A tryptophan on a helix of Darcynin 2, a protein from a Rhodospirillaceae bacterium, marks one side of the site addressed here by a nanobody. The site continues along that helix, through a proline-containing loop and onto neighboring strands. All structures and outcomes are computational predictions, not measurements.

Target sequence: MTDEPVTVAVVELKVEPTYLQLSREERAAHWLALQEIIAAHPKVGVVWHDADALSGECSDFVICHFQTLFDYHCMWEEIKDGPLFMTPYFNITRVLLGMENAFVAYDEKIGIEVGQPA

Starting nanobody: QVQLVESGGGSVQAGGSLRLSCAASGQTFSINAMGWFRQAPGKEREGVAALNRRYGITYYADSVKGRFTVSLDNAKNTVYLQMNSLKPEDTALYYCAALSENYITTLIPSLWDYWGQGTQVTVSA

Backbone model:
Amino acid sequence: MTDEPVTVAVVELKVEPTYLQLSREERAAHWLALQEIIAAHPKVGVVWHDADALSGECSDFVICHFQTLFDYHCMWEEIKDGPLFMTPYFNITRVLLGMENAFVAYDEKIGIEVGQPA
Amino acid sequence: QVQLVESGGGSVQAGGSLRLSCAASGQTFSINAMGWFRQAPGKEREGVAALNRRYGITYYADSVKGRFTVSLDNAKNTVYLQMNSLKPEDTALYYCAALSENYITTLIPSLWDYWGQGTQVTVSA
Repeated sequence: MTDEPVTVAVVELKVEPTYLQLSREERAAHWLALQEIIAAHPKVGVVWHDADALSGECSDFVICHFQTLFDYHCMWEEIKDGPLFMTPYFNITRVLLGMENAFVAYDEKIGIEVGQPA
Repeated sequence: QVQLVESGGGSVQAGGSLRLSCAASGQTFSINAMGWFRQAPGKEREGVAALNRRYGITYYADSVKGRFTVSLDNAKNTVYLQMNSLKPEDTALYYCAALSENYITTLIPSLWDYWGQGTQVTVSA
């Protein structure tokens, strides 16, 4: 198969106090707008996690799956152009990147027998 | 464990319409999204359209926006793909797929857990 390997980004976010002061209705509207942006970029798989009660370092983290960096970049450019990041209500504090099954992809490139599970 | 059965494929002239159906059975409680993928001869499988059940979001590949509509009948665990204004380049084997992980959106094929056998759609000029 000729699919590009999947890259995973873990994007850590910190919420600003001004966002927490918004009404429940205002925060829900921001969430819906974000969902619409994400839906416009379906080549990026997105899982959003609320971490505020569990972590002292970040309020949220977002796991992104993508096959090209450009797809990931385009999604985040559109998100950053919106009010969540321009106000700002959120800031990106750390990004970790990794490749899924990179060992298998390398082995296939150099002609080694494929079959080792991850 | 989830089984998916597609139906509704066939042949149509360019400009025509078809409606695909996919019924899910088994442990359907675990499914967060259902969607459609396609594979033309000599090409990679590509995402077409999907619906996230948890968030109620529908999403589409750029090549089909405005022409295709995905919908879900929760009572029947059946997802539909209404395909309008069909073009010869829409010719492909169409697969239904289901996803248990809680992605807001994704059309990356390798992330989807369950797959149907496929139904052929052929669009003649």

Numbering is sequential along each chain rather than by an antibody scheme. The nanobody's CDR2 meets the target helix at Trp31, Gln35 and Ala39, while CDR3 follows the surface from Ile38 to Val47 and reaches His65. Mutations are always in the nanobody, and each variant is compared with the parent sequence, the best design up to that point.

The first variant combines Leu107Gln and Ile108Val in CDR3. Leu107 rests against target Pro42 and shares a backbone hydrogen bond with it, while Ile108 touches Lys43, His65 and Phe66. The variant ranks far lower, and no reliable complex is predicted. Making one side chain polar and shortening the other may remove too much nonpolar surface.

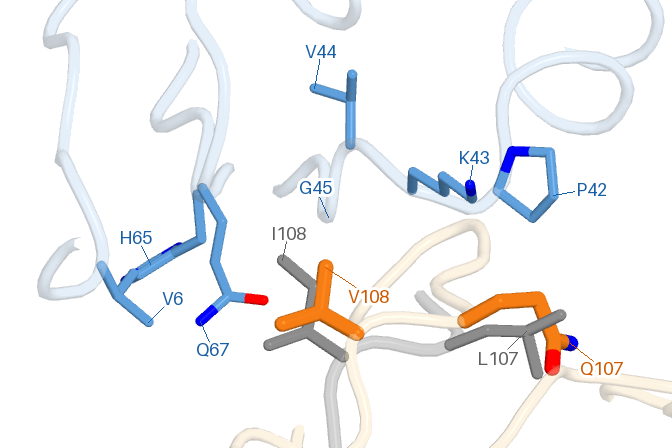
Leu107Gln and Ile108Val near target Pro42, Lys43 and His65, with old side chains gray, new ones orange and target residues blue. In every panel, a dashed line is a polar contact in that particular model; a bond that most other predictions lack is treated as absent in the text.

Tyr55Gly, Tyr103Ile and Leu107Ile come next. Tyr55 in CDR2 lies against target Trp31, Leu107 covers Pro42, and Tyr103 in CDR3 spans Gly45 to Val47 and hydrogen bonds to His65. Predicted binding is much weaker. Ile107 still holds Pro42, but Ile103 loses Val46 and His65, Gly55 makes no lasting contact, and nanobody Thr105 lets go of Ile38. Loss of the aromatic contact with Trp31 is one plausible cause.

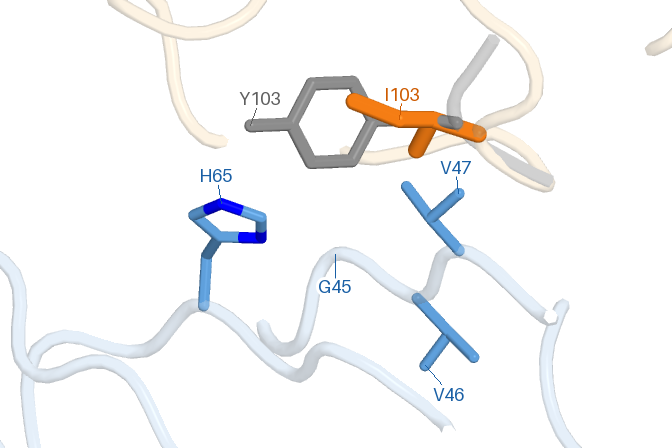
Tyr103Ile beside target Gly45, Val46, Val47 and His65.

Thr105Ser removes a single methyl group from CDR3. The threonine touches target Ile38 and Ala39 and hydrogen bonds to the backbones of Ile38 and Val46. The mutation is predicted to be advantageous and enters the parent sequence. Serine retains only the bond to Ile38, so the contacts do not explain the gain; a smaller, unbranched residue may simply fit more easily.

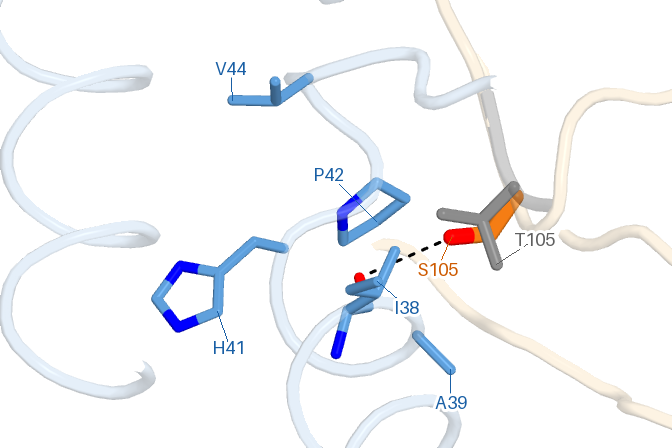
Thr105Ser near target Ile38, Ala39 and Pro42.

Ile108Tyr and Leu111Gln replace two aliphatic CDR3 residues that meet target His65, with Ile108 also touching Lys43. The result is a large predicted loss. Tyr108 hydrogen bonds to the backbones of Lys43 and Gln67, and Gln111 to His65, but these bonds may not repay the cost of taking polar groups out of water.

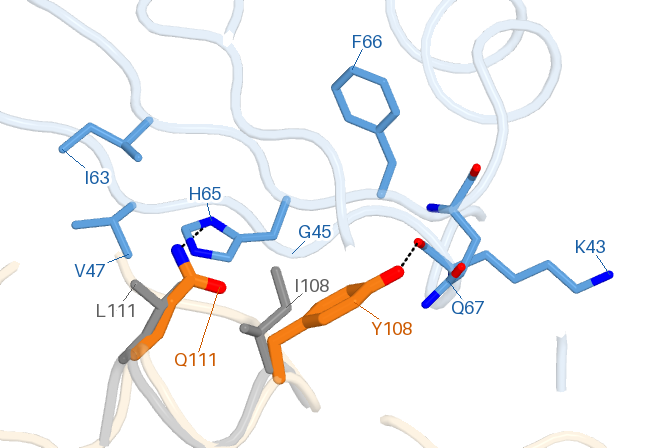
Ile108Tyr and Leu111Gln near target Lys43, His65 and Gln67, with the old binder laid onto the new pose.

Another variant carries Tyr59Pro, Tyr103Phe and Ser110Gly. Tyr59 in CDR2 covers target Ala39 and Pro42, Tyr103 offers its hydroxyl to His65, and Ser110 only grazes Val6. This combination ranks lower. Phe103 keeps the ring contacts without the hydrogen bond, Pro59 reaches only Pro42, and nanobody Ser105 loses its bond to Ile38. Reduced coverage of the helix end could be responsible.

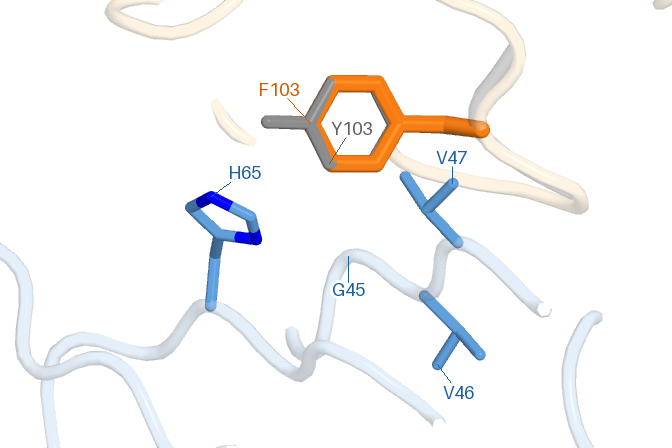
Tyr103Phe against target Gly45 to Val47 and His65.

Ile57Val, Glu101Arg and Leu107Phe alter the CDR2 contact with target Gln35, a marginal CDR3 contact with Val47 and the cover over Pro42, respectively. The set is predicted to be tolerated, ranking about level, and is not carried forward. Val57 and Phe107 reproduce the old contacts and Arg101 finds no stable partner, consistent with a largely unchanged interface.

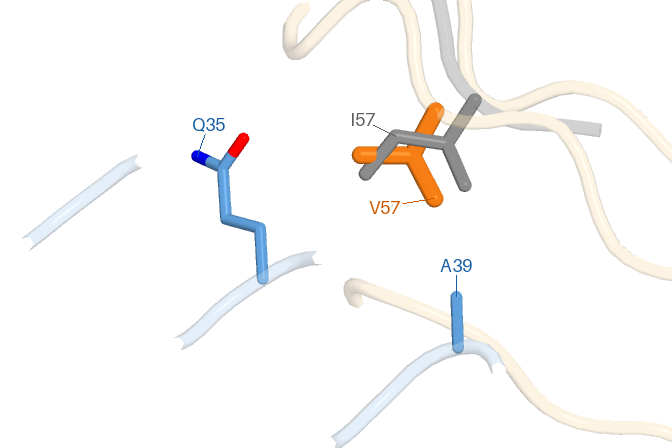
Ile57Val beside target Gln35 and Ala39.

Leu107Asp and Ser110Trp put a charge in place of the leucine on target Pro42 and a large ring in place of the serine near Val6. Together they are computed to be strongly unfavorable. Asp107 forms a salt bridge with Lys43 and Trp110 reaches Val6 and His65, yet nanobody Tyr59 loses Ala39 and Ser105 loses its bond to Ile38. The new contacts appear to come at the expense of the fit against the helix.

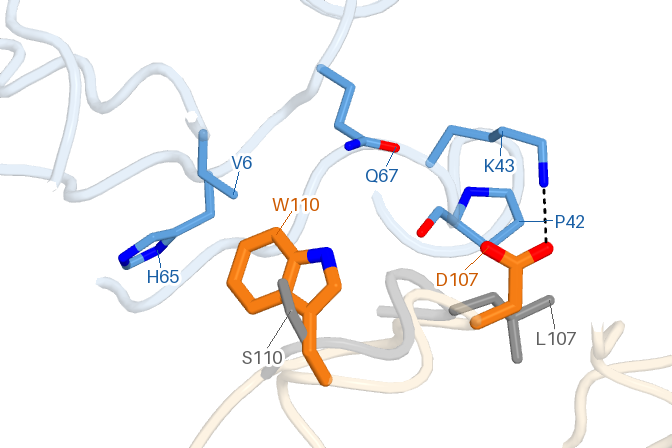
Leu107Asp and Ser110Trp near target Val6, Pro42, Lys43 and His65.

Ile57Val and Leu107Phe, at the contacts with target Gln35 and Pro42, are now joined by Pro109Arg, which replaces a CDR3 proline that only brushes Met1. The variant ranks higher and becomes the parent sequence. Arg109 forms a salt bridge with target Asp3, and nanobody Ile108 regains a contact with Phe66. Since the other two mutations gave no net gain alongside Glu101Arg, the new charge pair is a likely contributor, although it is not tested alone.

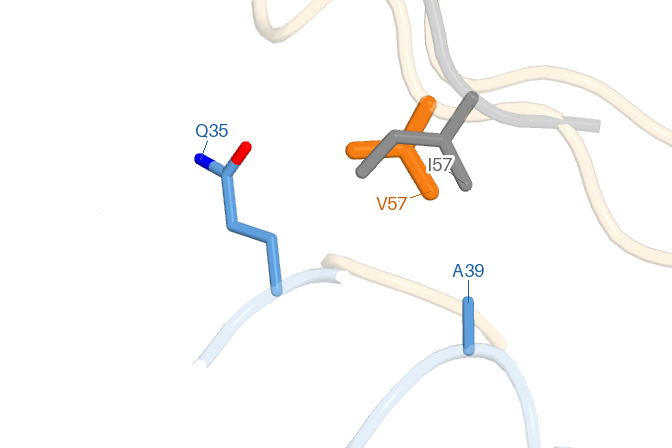
Ile57Val next to target Gln35 and Ala39.

Val57Ile, Glu101His and Tyr103Arg change the residue on target Gln35, the one at the fringe of Val47 and the ring spanning Gly45 to Val47 and His65. They are predicted to be severely damaging, and the model cannot place the nanobody with confidence. A long cationic side chain over this largely nonpolar strand may be the problem, but the three effects cannot be separated.

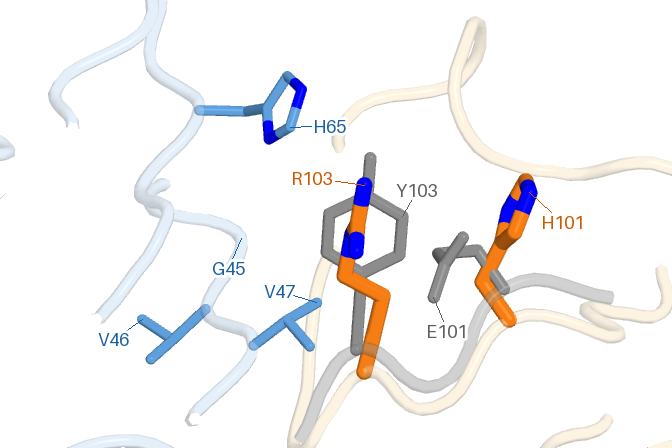
Tyr103Arg and Glu101His near target Val46, Val47 and His65.

Ser105Thr and Phe107Leu restore two starting residues, where serine bonds to target Ile38 and phenylalanine covers Pro42. Predicted binding is weaker. Thr105 recovers its contacts with Ile38, Ala39 and Val46, and Leu107 retains Pro42. The result agrees with the earlier preference for serine, despite threonine's additional contacts.

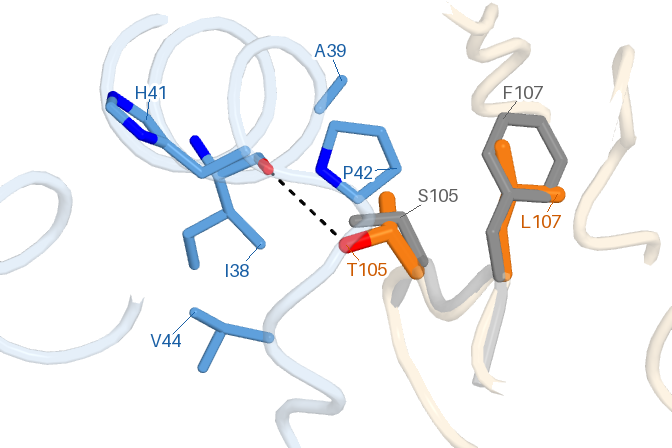
Ser105Thr and Phe107Leu near target Ile38, Ala39 and Pro42.

Phe29Ser and Tyr103Ala remove two aromatic rings. Phe29 in CDR1 has no persistent target contact, whereas Tyr103 lies across Gly45 to Val47 and bonds to His65. The outcome is a predicted gain, and both mutations join the parent sequence. Ser29 stays clear of the target and Ala103 only skims the strand, but nanobody Ser105 now forms a backbone hydrogen bond with Val46, and Ile108 trades Lys43 for Val6. The smaller residue at 103 may let CDR3 settle against the strand, though Phe29Ser could also contribute.

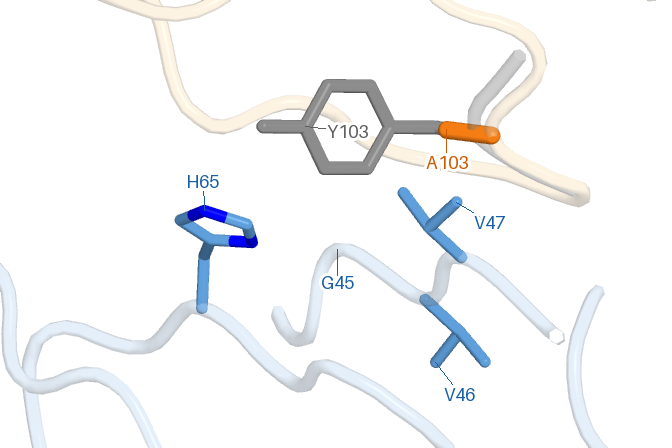
Tyr103Ala beside target Gly45 to Val47 and His65.

In the following variant, Thr58Ile changes a CDR2 residue at the margin of target Ala39, Ser105Val replaces the serine bonded to Ile38 and Val46, and Leu111His alters a contact with His65. It ranks far lower and yields no dependable binding geometry. Valine brings back branching at 105 and lacks the hydroxyl, which may account for part of the loss.

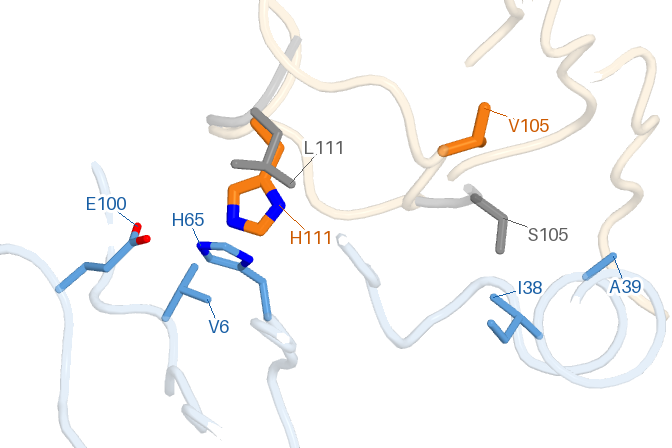
Ser105Val and Leu111His near target Ile38, Ala39 and His65.

Glu101Arg is paired with Thr106Ser in CDR3. Glu101 now rests against target Val47, and Thr106 lightly touches Pro42, Val44 and Gly45. The pair is computed to be unfavorable. Both new residues make the same contacts as the old ones, so the interface offers no clear explanation.

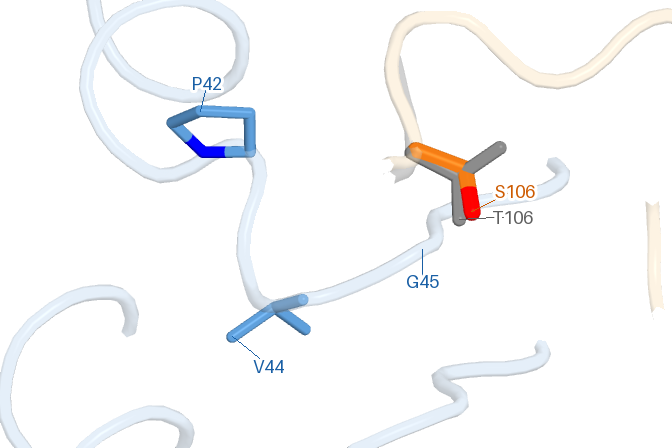
Thr106Ser near target Pro42, Val44 and Gly45.

Tyr55Thr alone replaces the ring that, in this parent sequence, lies against both target Trp31 and Gln35. Predicted binding is far weaker. Thr55 scarcely reaches Gln35 and misses Trp31, and nanobody Val57 also loses Gln35. The tyrosine therefore seems both to cover the tryptophan and to hold CDR2 against the helix.

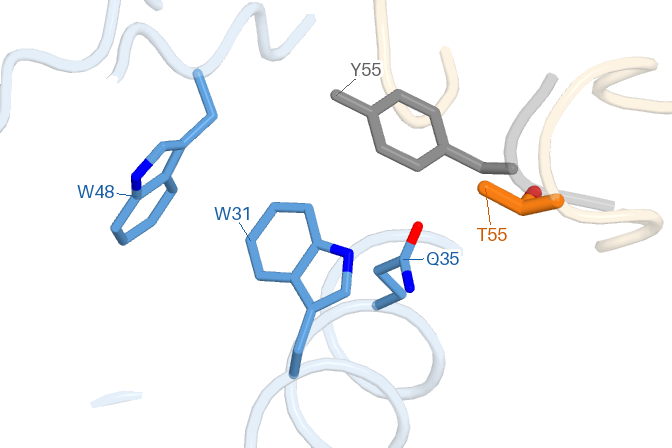
Tyr55Thr near target Trp31, Gln35 and Trp48.

Val57Ile, Ser105Gly and Arg109Pro affect the contact with target Gln35, the hydrogen bonds to Ile38 and Val46, and the salt bridge with Asp3. A large predicted loss follows. Ile57 shifts to Ala39, Gly105 makes only glancing contacts, Pro109 has no partner, and nanobody Ile108 leaves Val6 and Phe66. Removing polar anchors from two parts of CDR3 probably loosens the loop.

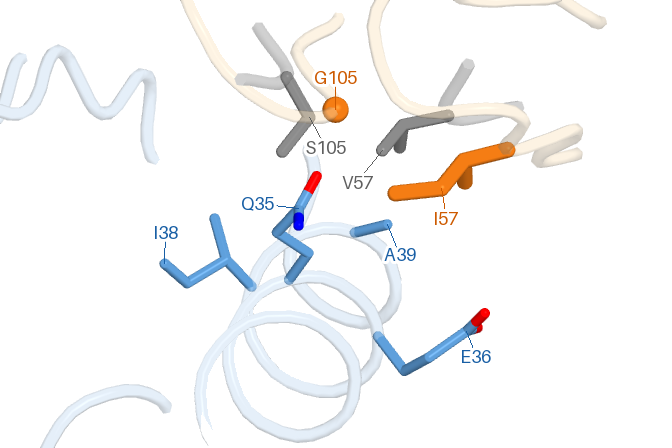
Ser105Gly and Val57Ile near target Gln35, Ile38 and Ala39.

Ala103Tyr, Phe107Leu and Arg109Glu replace the alanine beside target Val46 and Val47, the ring on Pro42 and the partner of Asp3. The variant ranks lower. Tyr103 again covers the strand and Leu107 keeps Pro42, but nanobody Ser105 loses its bond to Val46 and Glu109 makes no lasting contact. A glutamate cannot pair with Asp3, which likely adds to the loss.

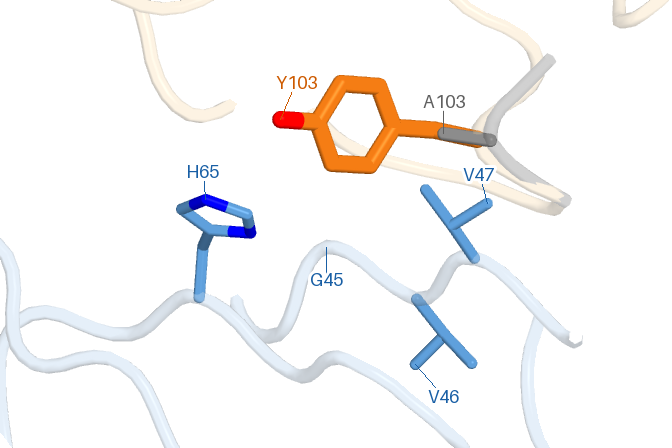
Ala103Tyr over target Gly45 to Val47 and His65.

Val57Ser accompanies Ala103Tyr in a further variant, changing the valine against target Gln35 and the alanine at the edge of the strand. This is predicted to be highly damaging. Ser57 detaches from the target. Tyr103 bonds to His65, but once more nanobody Glu101, Ser105 and Ile108 lose Val47, Val46 and Val6, respectively. The repeated pattern suggests that the ring displaces its CDR3 neighbors.

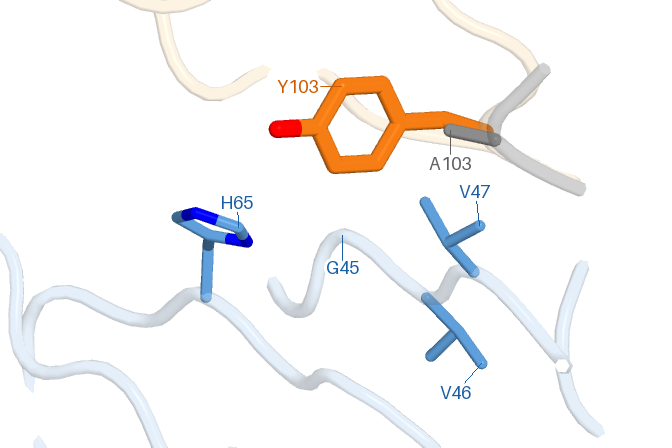
Ala103Tyr alongside target Val46, Val47 and His65.

Tyr55Arg, Asn102Phe and Ile104Phe center on target Trp31. Tyr55 touches it and Gln35, Asn102 in CDR3 grazes Val47, and Ile104 fits against Trp31 and Ile38 while sharing a backbone hydrogen bond with Val46. The variant ranks far lower, with no credible complex predicted. Losing the tyrosine may suffice to explain this, and the added rings could also crowd the site.

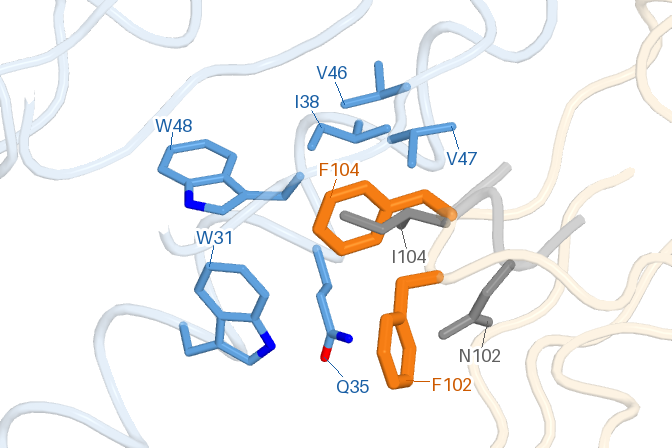
Ile104Phe and Asn102Phe near target Trp31, Ile38, Val46 and Val47.

The best design overall carries Phe29Ser, Ile57Val, Tyr103Ala, Thr105Ser, Leu107Phe and Pro109Arg. It ranks far higher than the starting nanobody, and its interface is predicted with confidence.

Final nanobody: QVQLVESGGGSVQAGGSLRLSCAASGQTSSINAMGWFRQAPGKEREGVAALNRRYGVTYYADSVKGRFTVSLDNAKNTVYLQMNSLKPEDTALYYCAALSENAISTFIRSLWDYWGQGTQVTVSA

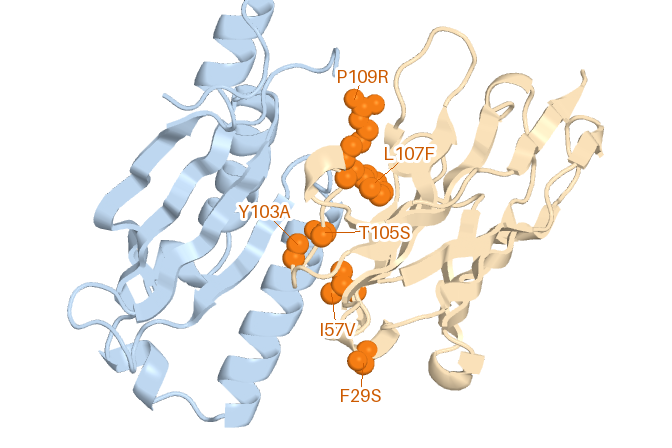
The final complex, with the target pale blue, the nanobody pale orange and side chains that differ from the start shown as orange spheres.

Against this target, the predictions favor nonpolar coverage of the helix together with hydrogen bonds to the target backbone. The single mutations give the firmest evidence: tyrosine over threonine at nanobody position 55, against target Trp31 and Gln35, and serine over threonine at 105, bonded to Ile38. Combined mutations support a small aliphatic residue at 57 on Gln35, tyrosine at 59 over Ala39 and Pro42, and isoleucine at 104 against Trp31 and Ile38, with its backbone paired to Val46. They also favor alanine at 103, a hydrophobic residue such as phenylalanine at 107 on Pro42, aliphatic residues at 108 and 111 around His65, and arginine at 109 facing Asp3.

The changes to avoid, by the same predictions, are removing the ring at 55, placing a branched residue or glycine at 105, restoring bulk at 103, and making 57, 107, 108 or 111 polar. Added hydrogen bonds or salt bridges near target Lys43 and His65 bring no predicted gain in the variants that give up nonpolar side chains to make them.